# Shaping a nanobody against a cupin barrel protein

The starting design is a 116-residue nanobody that sits across strands and neighboring loops of its target, a Cupin 2 conserved barrel domain-containing protein from Mycobacteriales.

Target: MSRLIELWTGDDGQSHYAEREFDIPIQDALRVHATVTPAGGTYEWHTAPHRQYVITLTGTLRFTTRAGDKFVVTPGDVLLAHDTIGGGHRWELIDDQPWTRIYVELPQ

Starting design: QLQLVESGGGLVQAGGSLRLSCTASGSIGDAGWFRQGPGKEREFVAYIIGKDGKQYYADSVKGRFTISRDNAKNTLYLQMNSLKSEDTAVYYCAAESAPDLDYDVWGKGTRVTVSS

Predicted starting complex, target first:
């Protein structure tokens, strides 16, 4: 069952996350692309480059916000990432699968 | 440093149940169960976040498997119900060694074989 996870910068300057109703409205998109990160991949602290959907097709990841909150993204999950400022987040693959995902870049 | 030992694997008929245990030599942070079937890469089964206890499951095991932990015993469990032949694999536990150390430690695995 697919989840929608929102990741945003709160008033405290830190990334927060919440699970949302799986509801993706009809809307404009700017660019679409796919990326594959080999198994064992990680990425250190960063902010989302822009508002985007990240649709995970393979791989299981642990996301960590700078404030220390953690959540897991699994295949079929959609992340709405717009923590474009502040403390940011990092992620790491936690199984032996590659992370295959589609990015849908949104206006703003 | 941190050591993890899995136990509870074995041969079981389809529809049966097993409980796996993973005993750690010290405190563990985030932790989970993974499995490797014949000819496959190791895949995610279940995971629990140490800070808030939130649990995550692979779609293939949702409703059948339950992850839990006993922090007093430094032990992670996987209750496996309604087992299917597709669940046949070596099951591994993995855990973050401590909240301040961002690397995972893996157990040696315990074999689960589900017969028809």
């Amino acid at each position: 069952m697919s989840r929608l996870i929102e990741l945003w910068t709160g008033d405290d300057g830190q990334s927060h996350y919440a699970e949302r109703e799986f509801d993706i409205p009809i809307q404009d998109a700017l660019r679409v692309h796919a990326t594959v990160t080999p198994a064992g991949g990680t990425y250190e602290w960063h902010t989302a480059p822009h508002r985007q959907y990240v649709i995970t097709l393979t791989g299981t990841l642990r996301f960590t916000t700078r404030a220390g909150d953690k959540f897991v993204v699994t295949p079929g999950d959609v992340l709405l990432a717009h923590d474009t400022i502040g403390g940011g987040h990092r992620w790491e693959l936690i199984d032996d699968q590659p992370w295959t995902r589609i990015y849908v870049e949104l206006p703003q | 440093q941190l050591q993890l030992v899995e136990s509870g694997g074995g041969l079981v008929q389809a529809g049966g149940s097993l409980r796996l245990s993973c005993t750690a030599s010290g405190s563990i942070g985030d932790a989970g169960w993974f499995r490797q079937g014949p000819g496959k890469e190791r895949e995610f089964v279940a995971y629990i976040i140490g800070k808030d206890g939130k649990q995550y499951y692979a779609d293939s095991v949702k409703g059948r498997f339950t992850i839990s932990r006993d922090n007093a015993k430094n032990t992670l469990y996987l209750q496996m119900n309604s087992l299917k032949s597709e669940d046949t694999a070596v099951y591994y536990c993995a855990a973050e060694s401590a909240p301040d150390l961002d690397y995972d430690v893996w157990g040696k695995g315990t074999r689960v074989t589900v017969s028809s």

Numbering is sequential along each chain, not an antibody scheme, and residues are the binder's unless marked as the target's. Y47 and Y56 cover a nonpolar patch formed by target F71, V72 and I94. D30 and E96 form salt bridges with target R62 and K70, while F34, R42 and F44 meet the target's I94–Q97 loop.

All structures are computed, and every binding verdict is a prediction from a modeled interface, not a measurement. Each variant is compared with the best design so far, called the template.

## 1. D30L, K51G, K54I, Y56D

Problem: Evaluate D30L, K51G, K54I and Y56D together: better binder, worse binder, or equivalent?

Solution: A far worse binder, by prediction. The swaps remove side chains that pair with target R62, K70, D69 and E19, and replace the ring on target F71 and V72 with an acid. No reliable pose emerges to separate these effects.

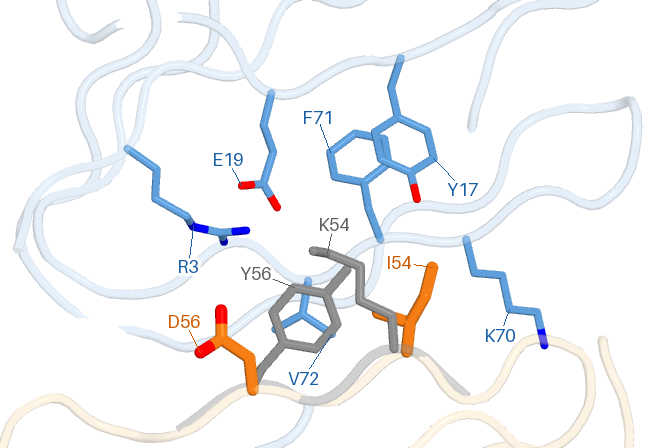
Y56D and K54I laid onto the template's pose, with old side chains gray, new ones orange, and target residues including E19, F71 and V72 blue. These views use one predicted model apiece and draw its polar contacts as dashes; a bond that most other predictions lack is treated as absent in the text.

## 2. D104Q

Problem: Does D104Q raise predicted binding?

Solution: It does. D104 only grazes target R62, whereas Q104 rests against target I94 and hydrogen-bonds to its backbone. The longer, neutral amide probably suits this loop because it can donate a hydrogen bond. D104Q joins the template.

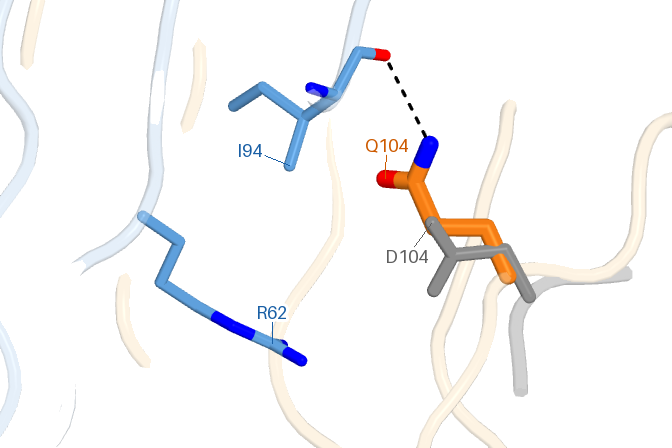
D104Q beside target R62 and I94.

## 3. E96R

Problem: Is E96R expected to bind worse than the template?

Solution: Yes, far worse. Arginine pairs with target E92 but gives up salt bridges to target R62 and K70, and hydrogen bonds from E41, Y47 and Q104 disappear. An unbalanced positive charge against target R62 is a likely cause.

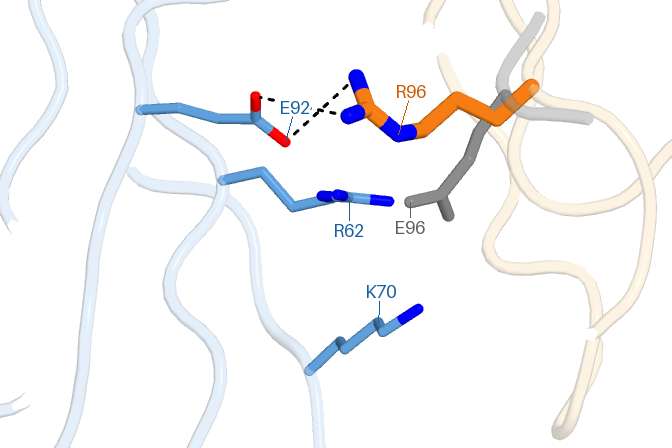
E96R among target R62, K70 and E92.

## 4. D30N, Y47F, K54Y

Problem: Should D30N with Y47F and K54Y count as a gain-of-binding variant?

Solution: No, predicted binding falls sharply. The swaps remove charges that pair with target R62, K70 and E19, plus the hydroxyl bonded to target R62. Those losses may add up, though the new pose is uncertain.

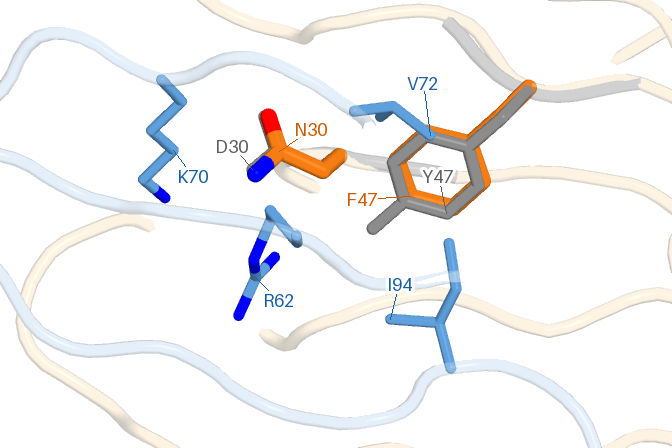
Y47F and D30N laid onto the template's pose near target R62, K70, V72 and I94.

## 5. G29H, I49L, S97D, Q104E

Problem: Do G29H, I49L, S97D and Q104E make a stronger binder?

Solution: No, a much weaker one is predicted. In the template, G29 and S97 make no lasting contact and I49 touches target K70. Glutamate cannot donate glutamine's hydrogen bond to target I94, but without a dependable pose that explanation is tentative.

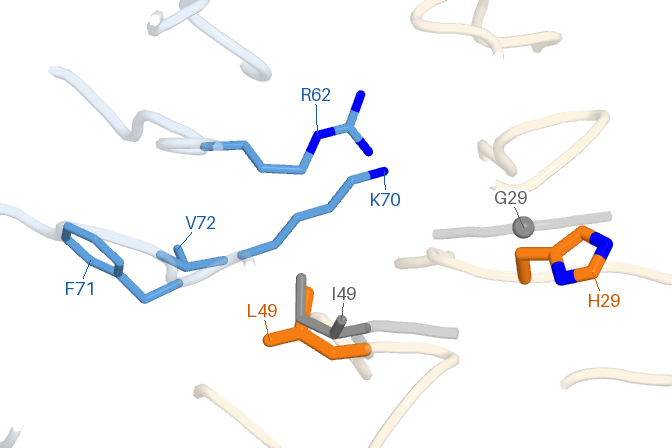
I49L and G29H with target R62, K70, F71 and V72.

## 6. K54H, Y56V, D102T, Q104M

Problem: By your best estimate, do K54H, Y56V, D102T and Q104M strengthen, weaken or preserve binding?

Solution: They greatly weaken it, by this prediction. The binder cannot be placed reliably. It plausibly misses its salt bridges to target E19 and R90 and its broad ring over target F71 and V72.

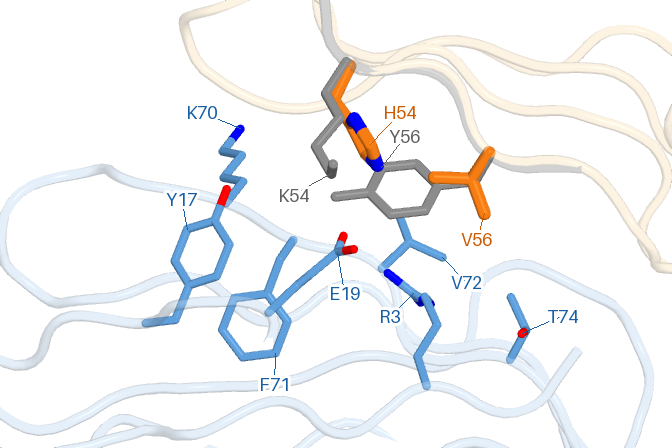
Y56V and K54H laid onto the template's pose near target E19, F71 and V72.

## 7. Y56W, D102Y, Q104I

Problem: Evaluate Y56W, D102Y and Q104I: better, worse, or equivalent?

Solution: Predicted binding is about equivalent. W56 extends its packing to target Y17, and Y102 trades a salt bridge for packing against target R90 and E92. Lost hydrogen bonds, including those to target V72 and I94, may offset the added surface.

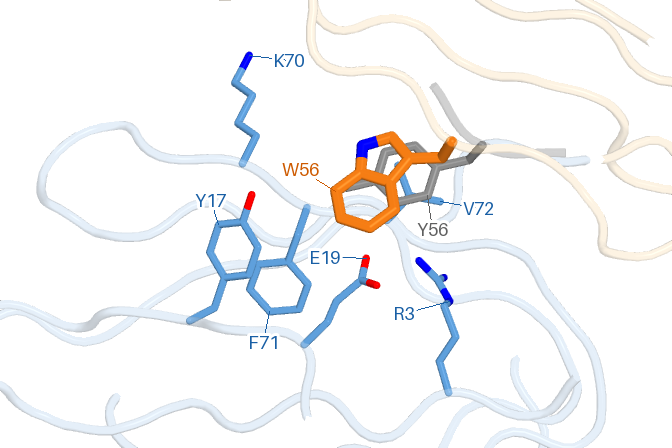
Y56W beside target R3, Y17, F71 and V72.

## 8. Y56R

Problem: Does Y56R raise binding?

Solution: It doesn't; predicted binding drops steeply. No trustworthy pose results, but this lone swap suggests that target F71 and V72 prefer an aromatic ring to a flexible charge, especially with positive target R3 nearby.

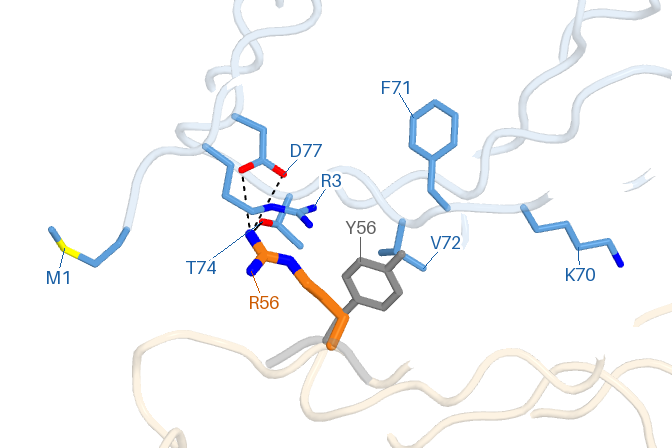
Y56R with target R3, K70, F71 and V72.

## 9. K51Q, D102W, Y103K, Q104L

Problem: Is the K51Q, D102W, Y103K and Q104L variant worse at binding?

Solution: No, it is predicted to be roughly equivalent. W102 exchanges a salt bridge for packing against target W45, T64, R90 and E92. L104 still touches target I94 but lacks the hydrogen bond, while positions 51 and 103 stay peripheral. Gains and losses appear to cancel.

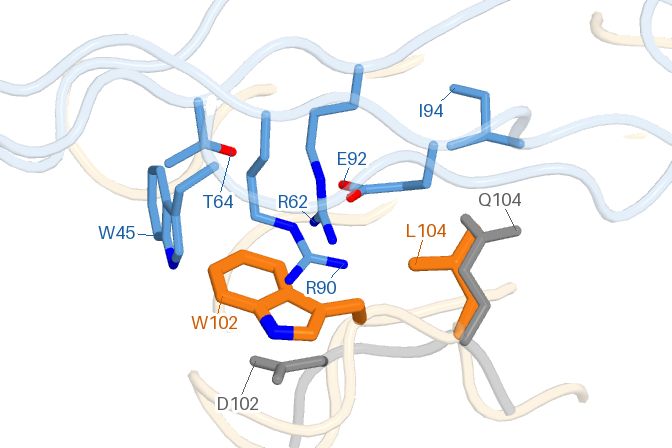
D102W and Q104L near target W45, R90, E92 and I94.

## 10. Y56F, E96R, Y103F

Problem: Should Y56F with E96R and Y103F be considered a gain in binding?

Solution: No, a large loss is predicted. The pose is unresolved, but E96R is already costly alone and may be enough to explain it. Both tyrosine swaps keep the ring and drop the hydroxyl.

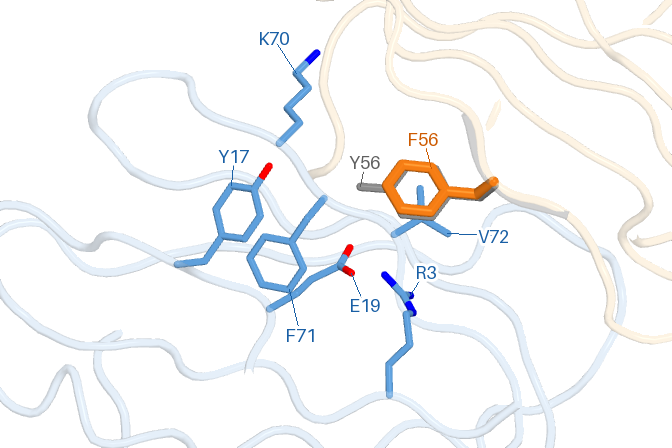
Y56F laid onto the template's pose near target R3, F71 and V72.

## 11. I49L, E96R, P99S, L101D

Problem: Is the I49L, E96R, P99S and L101D variant a stronger binder?

Solution: No, it is about equivalent in the model. R96 again crowds target R62, but position 101, previously out of contact, now forms salt bridges with target R62 and K70. This new acid may compensate. L49 keeps the contact with target K70, and position 99 stays free.

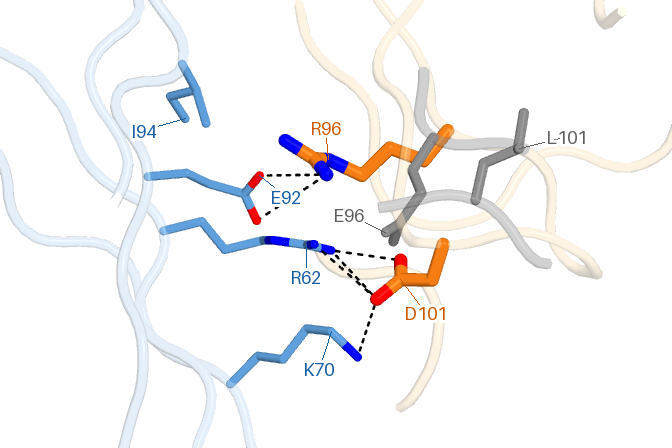
E96R and L101D around target R62, K70 and E92.

## 12. I49E, Q55T, E96R, Y103K

Problem: Would you estimate that I49E, Q55T, E96R and Y103K strengthen, weaken or preserve binding?

Solution: They weaken it severely, as computed. R96 comes without D101 here, and the nonpolar side chain against target K70 becomes an acid. E49 apparently offers no similar rescue, though the geometry is uncertain.

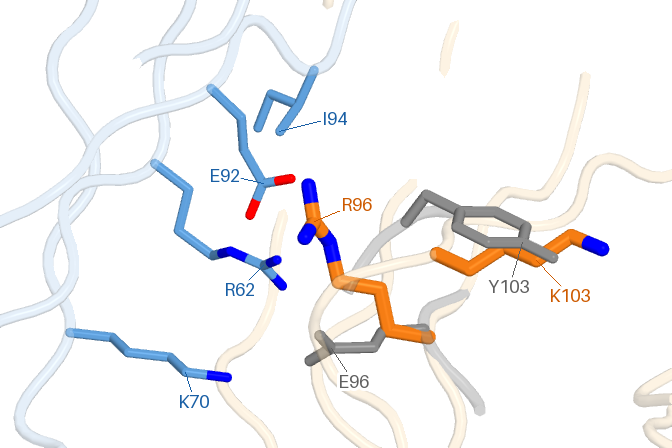
E96R and Y103K laid onto the template's pose near target R62, K70 and E92.

## 13. Y47M, K51N, Q104V

Problem: Evaluate Y47M, K51N and Q104V: better binder, worse binder, or equivalent?

Solution: A worse binder is predicted. M47 still touches target I94 but loses target V72 and the hydrogen bond to target R62. V104 loses its hold on target I94, and position 51 remains marginal. New contacts from F44 seem insufficient to compensate.

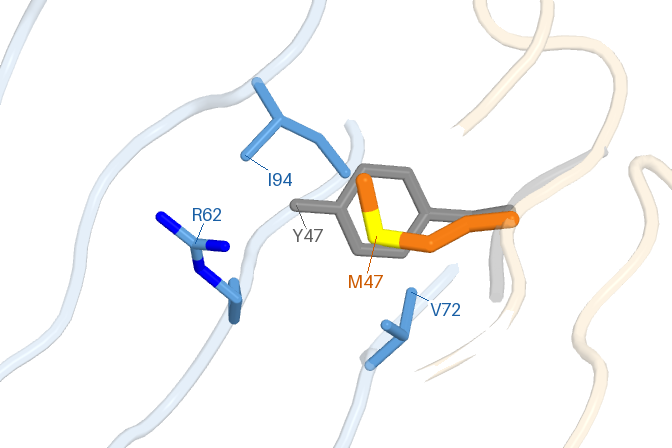
Y47M beside target R62, V72 and I94.

## 14. Q55T, Y56W, L101D, Y103K

Problem: Do Q55T, Y56W, L101D and Y103K raise predicted binding?

Solution: They do, and all four enter the template. W56 covers target F71 and V72 but loses tyrosine's hydrogen bond and its contact with target R3. The other three make no stable contact, so the contacts leave this gain unexplained.

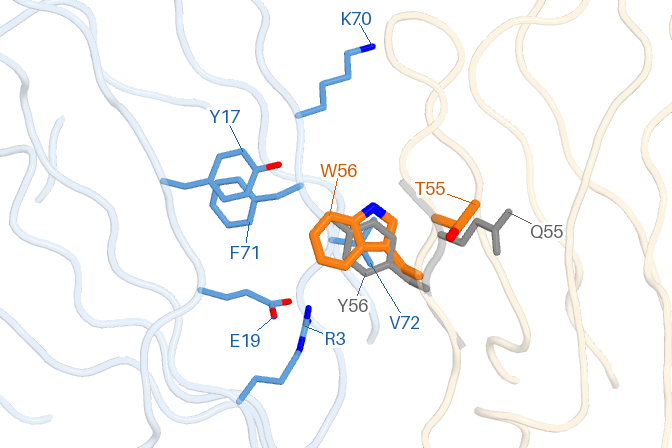
Y56W and Q55T near target R3, F71 and V72.

## 15. D30L, Y47Q, K54A

Problem: Does the D30L, Y47Q and K54A variant bind worse than the template?

Solution: Yes, far worse in the model. The binder adopts a different pose, with L30 against target H46 and Q47 at target W45 and R66. The old side chains' links to target R62, K70, V72 and Y17 probably help fix the original placement.

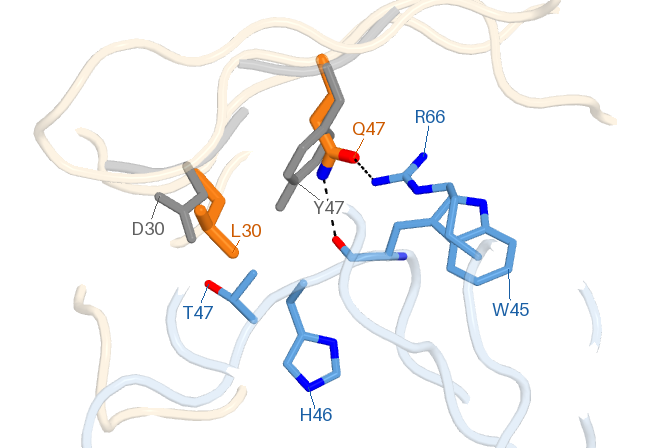
Y47Q and D30L near target W45, H46 and R66, with the old binder laid onto the new pose.

## 16. G29H, T55Q, W56Y, Q104E

Problem: Should G29H, T55Q, W56Y and Q104E count as a gain in binding?

Solution: No, predicted binding falls a long way. Y56 regains its hydrogen bond to target V72, while E104 loses the bond to target I94. Positions 29 and 55 remain out of contact. Q104E is a plausible contributor but is not isolated.

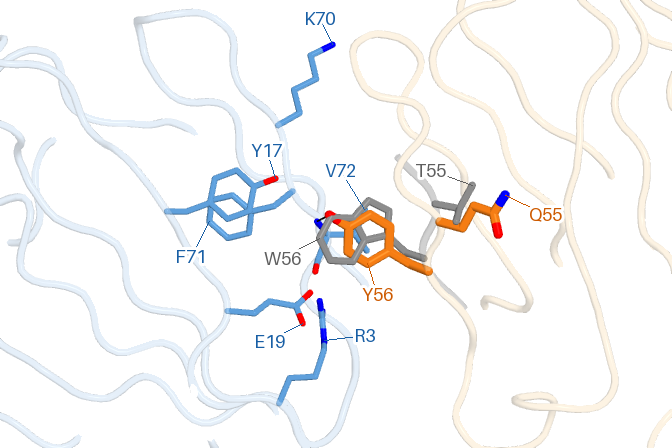
W56Y and T55Q near target R3, F71 and V72.

## 17. I28G, I49L, E96L

Problem: Do I28G, I49L and E96L make a stronger binder?

Solution: Yes, stronger by prediction, and all three enter the template. L96 lies against target R62, giving up a salt bridge but removing an acid near target E92. A neutral side chain may suit a spot between opposite charges, although the swaps share the credit. L49 still meets target K70, and position 28 stays clear.

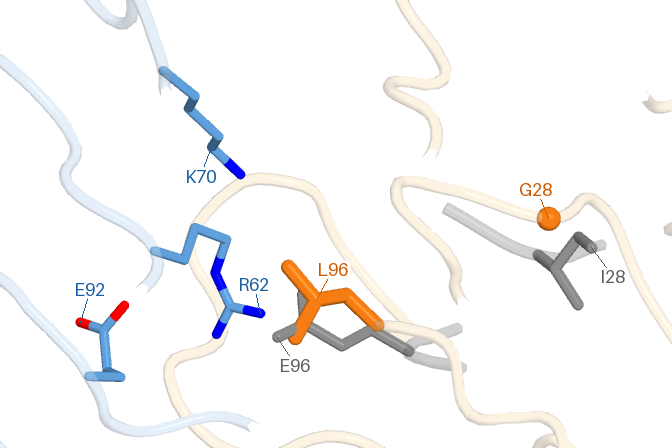
E96L and I28G with target R62, K70 and E92.

## 18. W56Y, L96E, P99A, Q104E

Problem: What is your estimate for W56Y, L96E, P99A and Q104E: is binding strengthened, weakened or preserved?

Solution: Greatly weakened, by this prediction. Salt bridges to target R62 and K70 form, and Y56 bonds to target V72. However, E96 again sits near negative target E92, and hydrogen bonds from positions 99 and 104 to target K70 and I94 vanish. Extra salt bridges apparently cannot cover the losses.

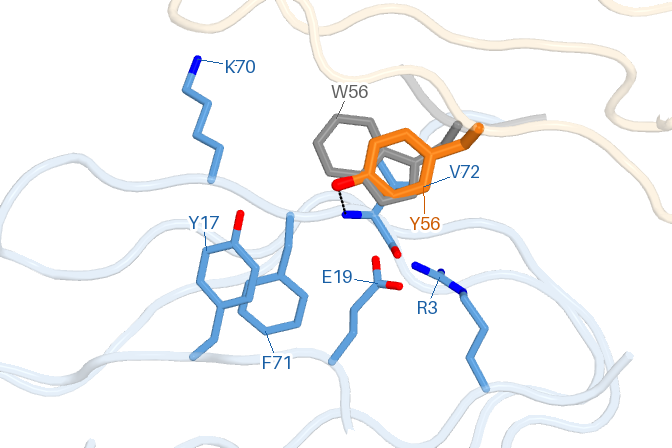
W56Y beside target R3, F71 and V72.

## 19. D30N, L96Q, D102E

Problem: Evaluate D30N, L96Q and D102E: better, worse, or equivalent?

Solution: Predicted binding is far worse. The swaps neutralize the acid paired with target K70, make the contact with target R62 polar, and lengthen an acid already near target E44. With no credible pose, the cause stays open.

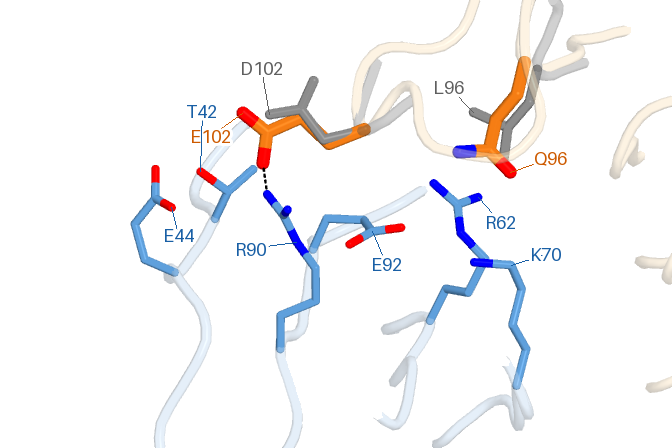
D102E and L96Q with target E44, R62, R90 and E92.

## What the target wants

The best design is variant 17, predicted to bind far better than the start. It carries I28G, I49L, Q55T, Y56W, E96L, L101D, Y103K and D104Q.

Final design: QLQLVESGGGLVQAGGSLRLSCTASGSGGDAGWFRQGPGKEREFVAYILGKDGKTWYADSVKGRFTISRDNAKNTLYLQMNSLKSEDTAVYYCAALSAPDDDKQVWGKGTRVTVSS

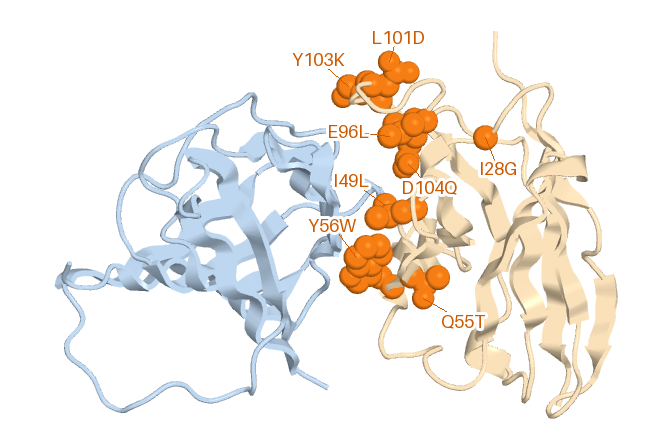
The final complex, with the target pale blue, the binder pale orange and side chains changed from the start as orange spheres.

The predictions favor aromatic cover for target F71, V72 and I94, supplied by W56 and Y47, with Y47 also hydrogen-bonding to target R62. They favor glutamine at 104, the only improvement isolated by a single swap, for reaching the backbone of target I94. F34, R42 and F44 hold the same loop, though they are never varied.

Around target R62, K70 and E92, the preferred arrangement is an acid at 30 with leucines at 49 and 96. Every variant that replaces D30, Y47 or K54 fares worse, although always alongside other swaps.

The predictions disfavor arginine at 56, arginine at 96 without a compensating acid such as D101, and, less certainly, other nonaromatic residues at 56 and glutamate at 104. On this mixed-charge surface, they appear to reward packing and backbone hydrogen bonds more than additional salt bridges.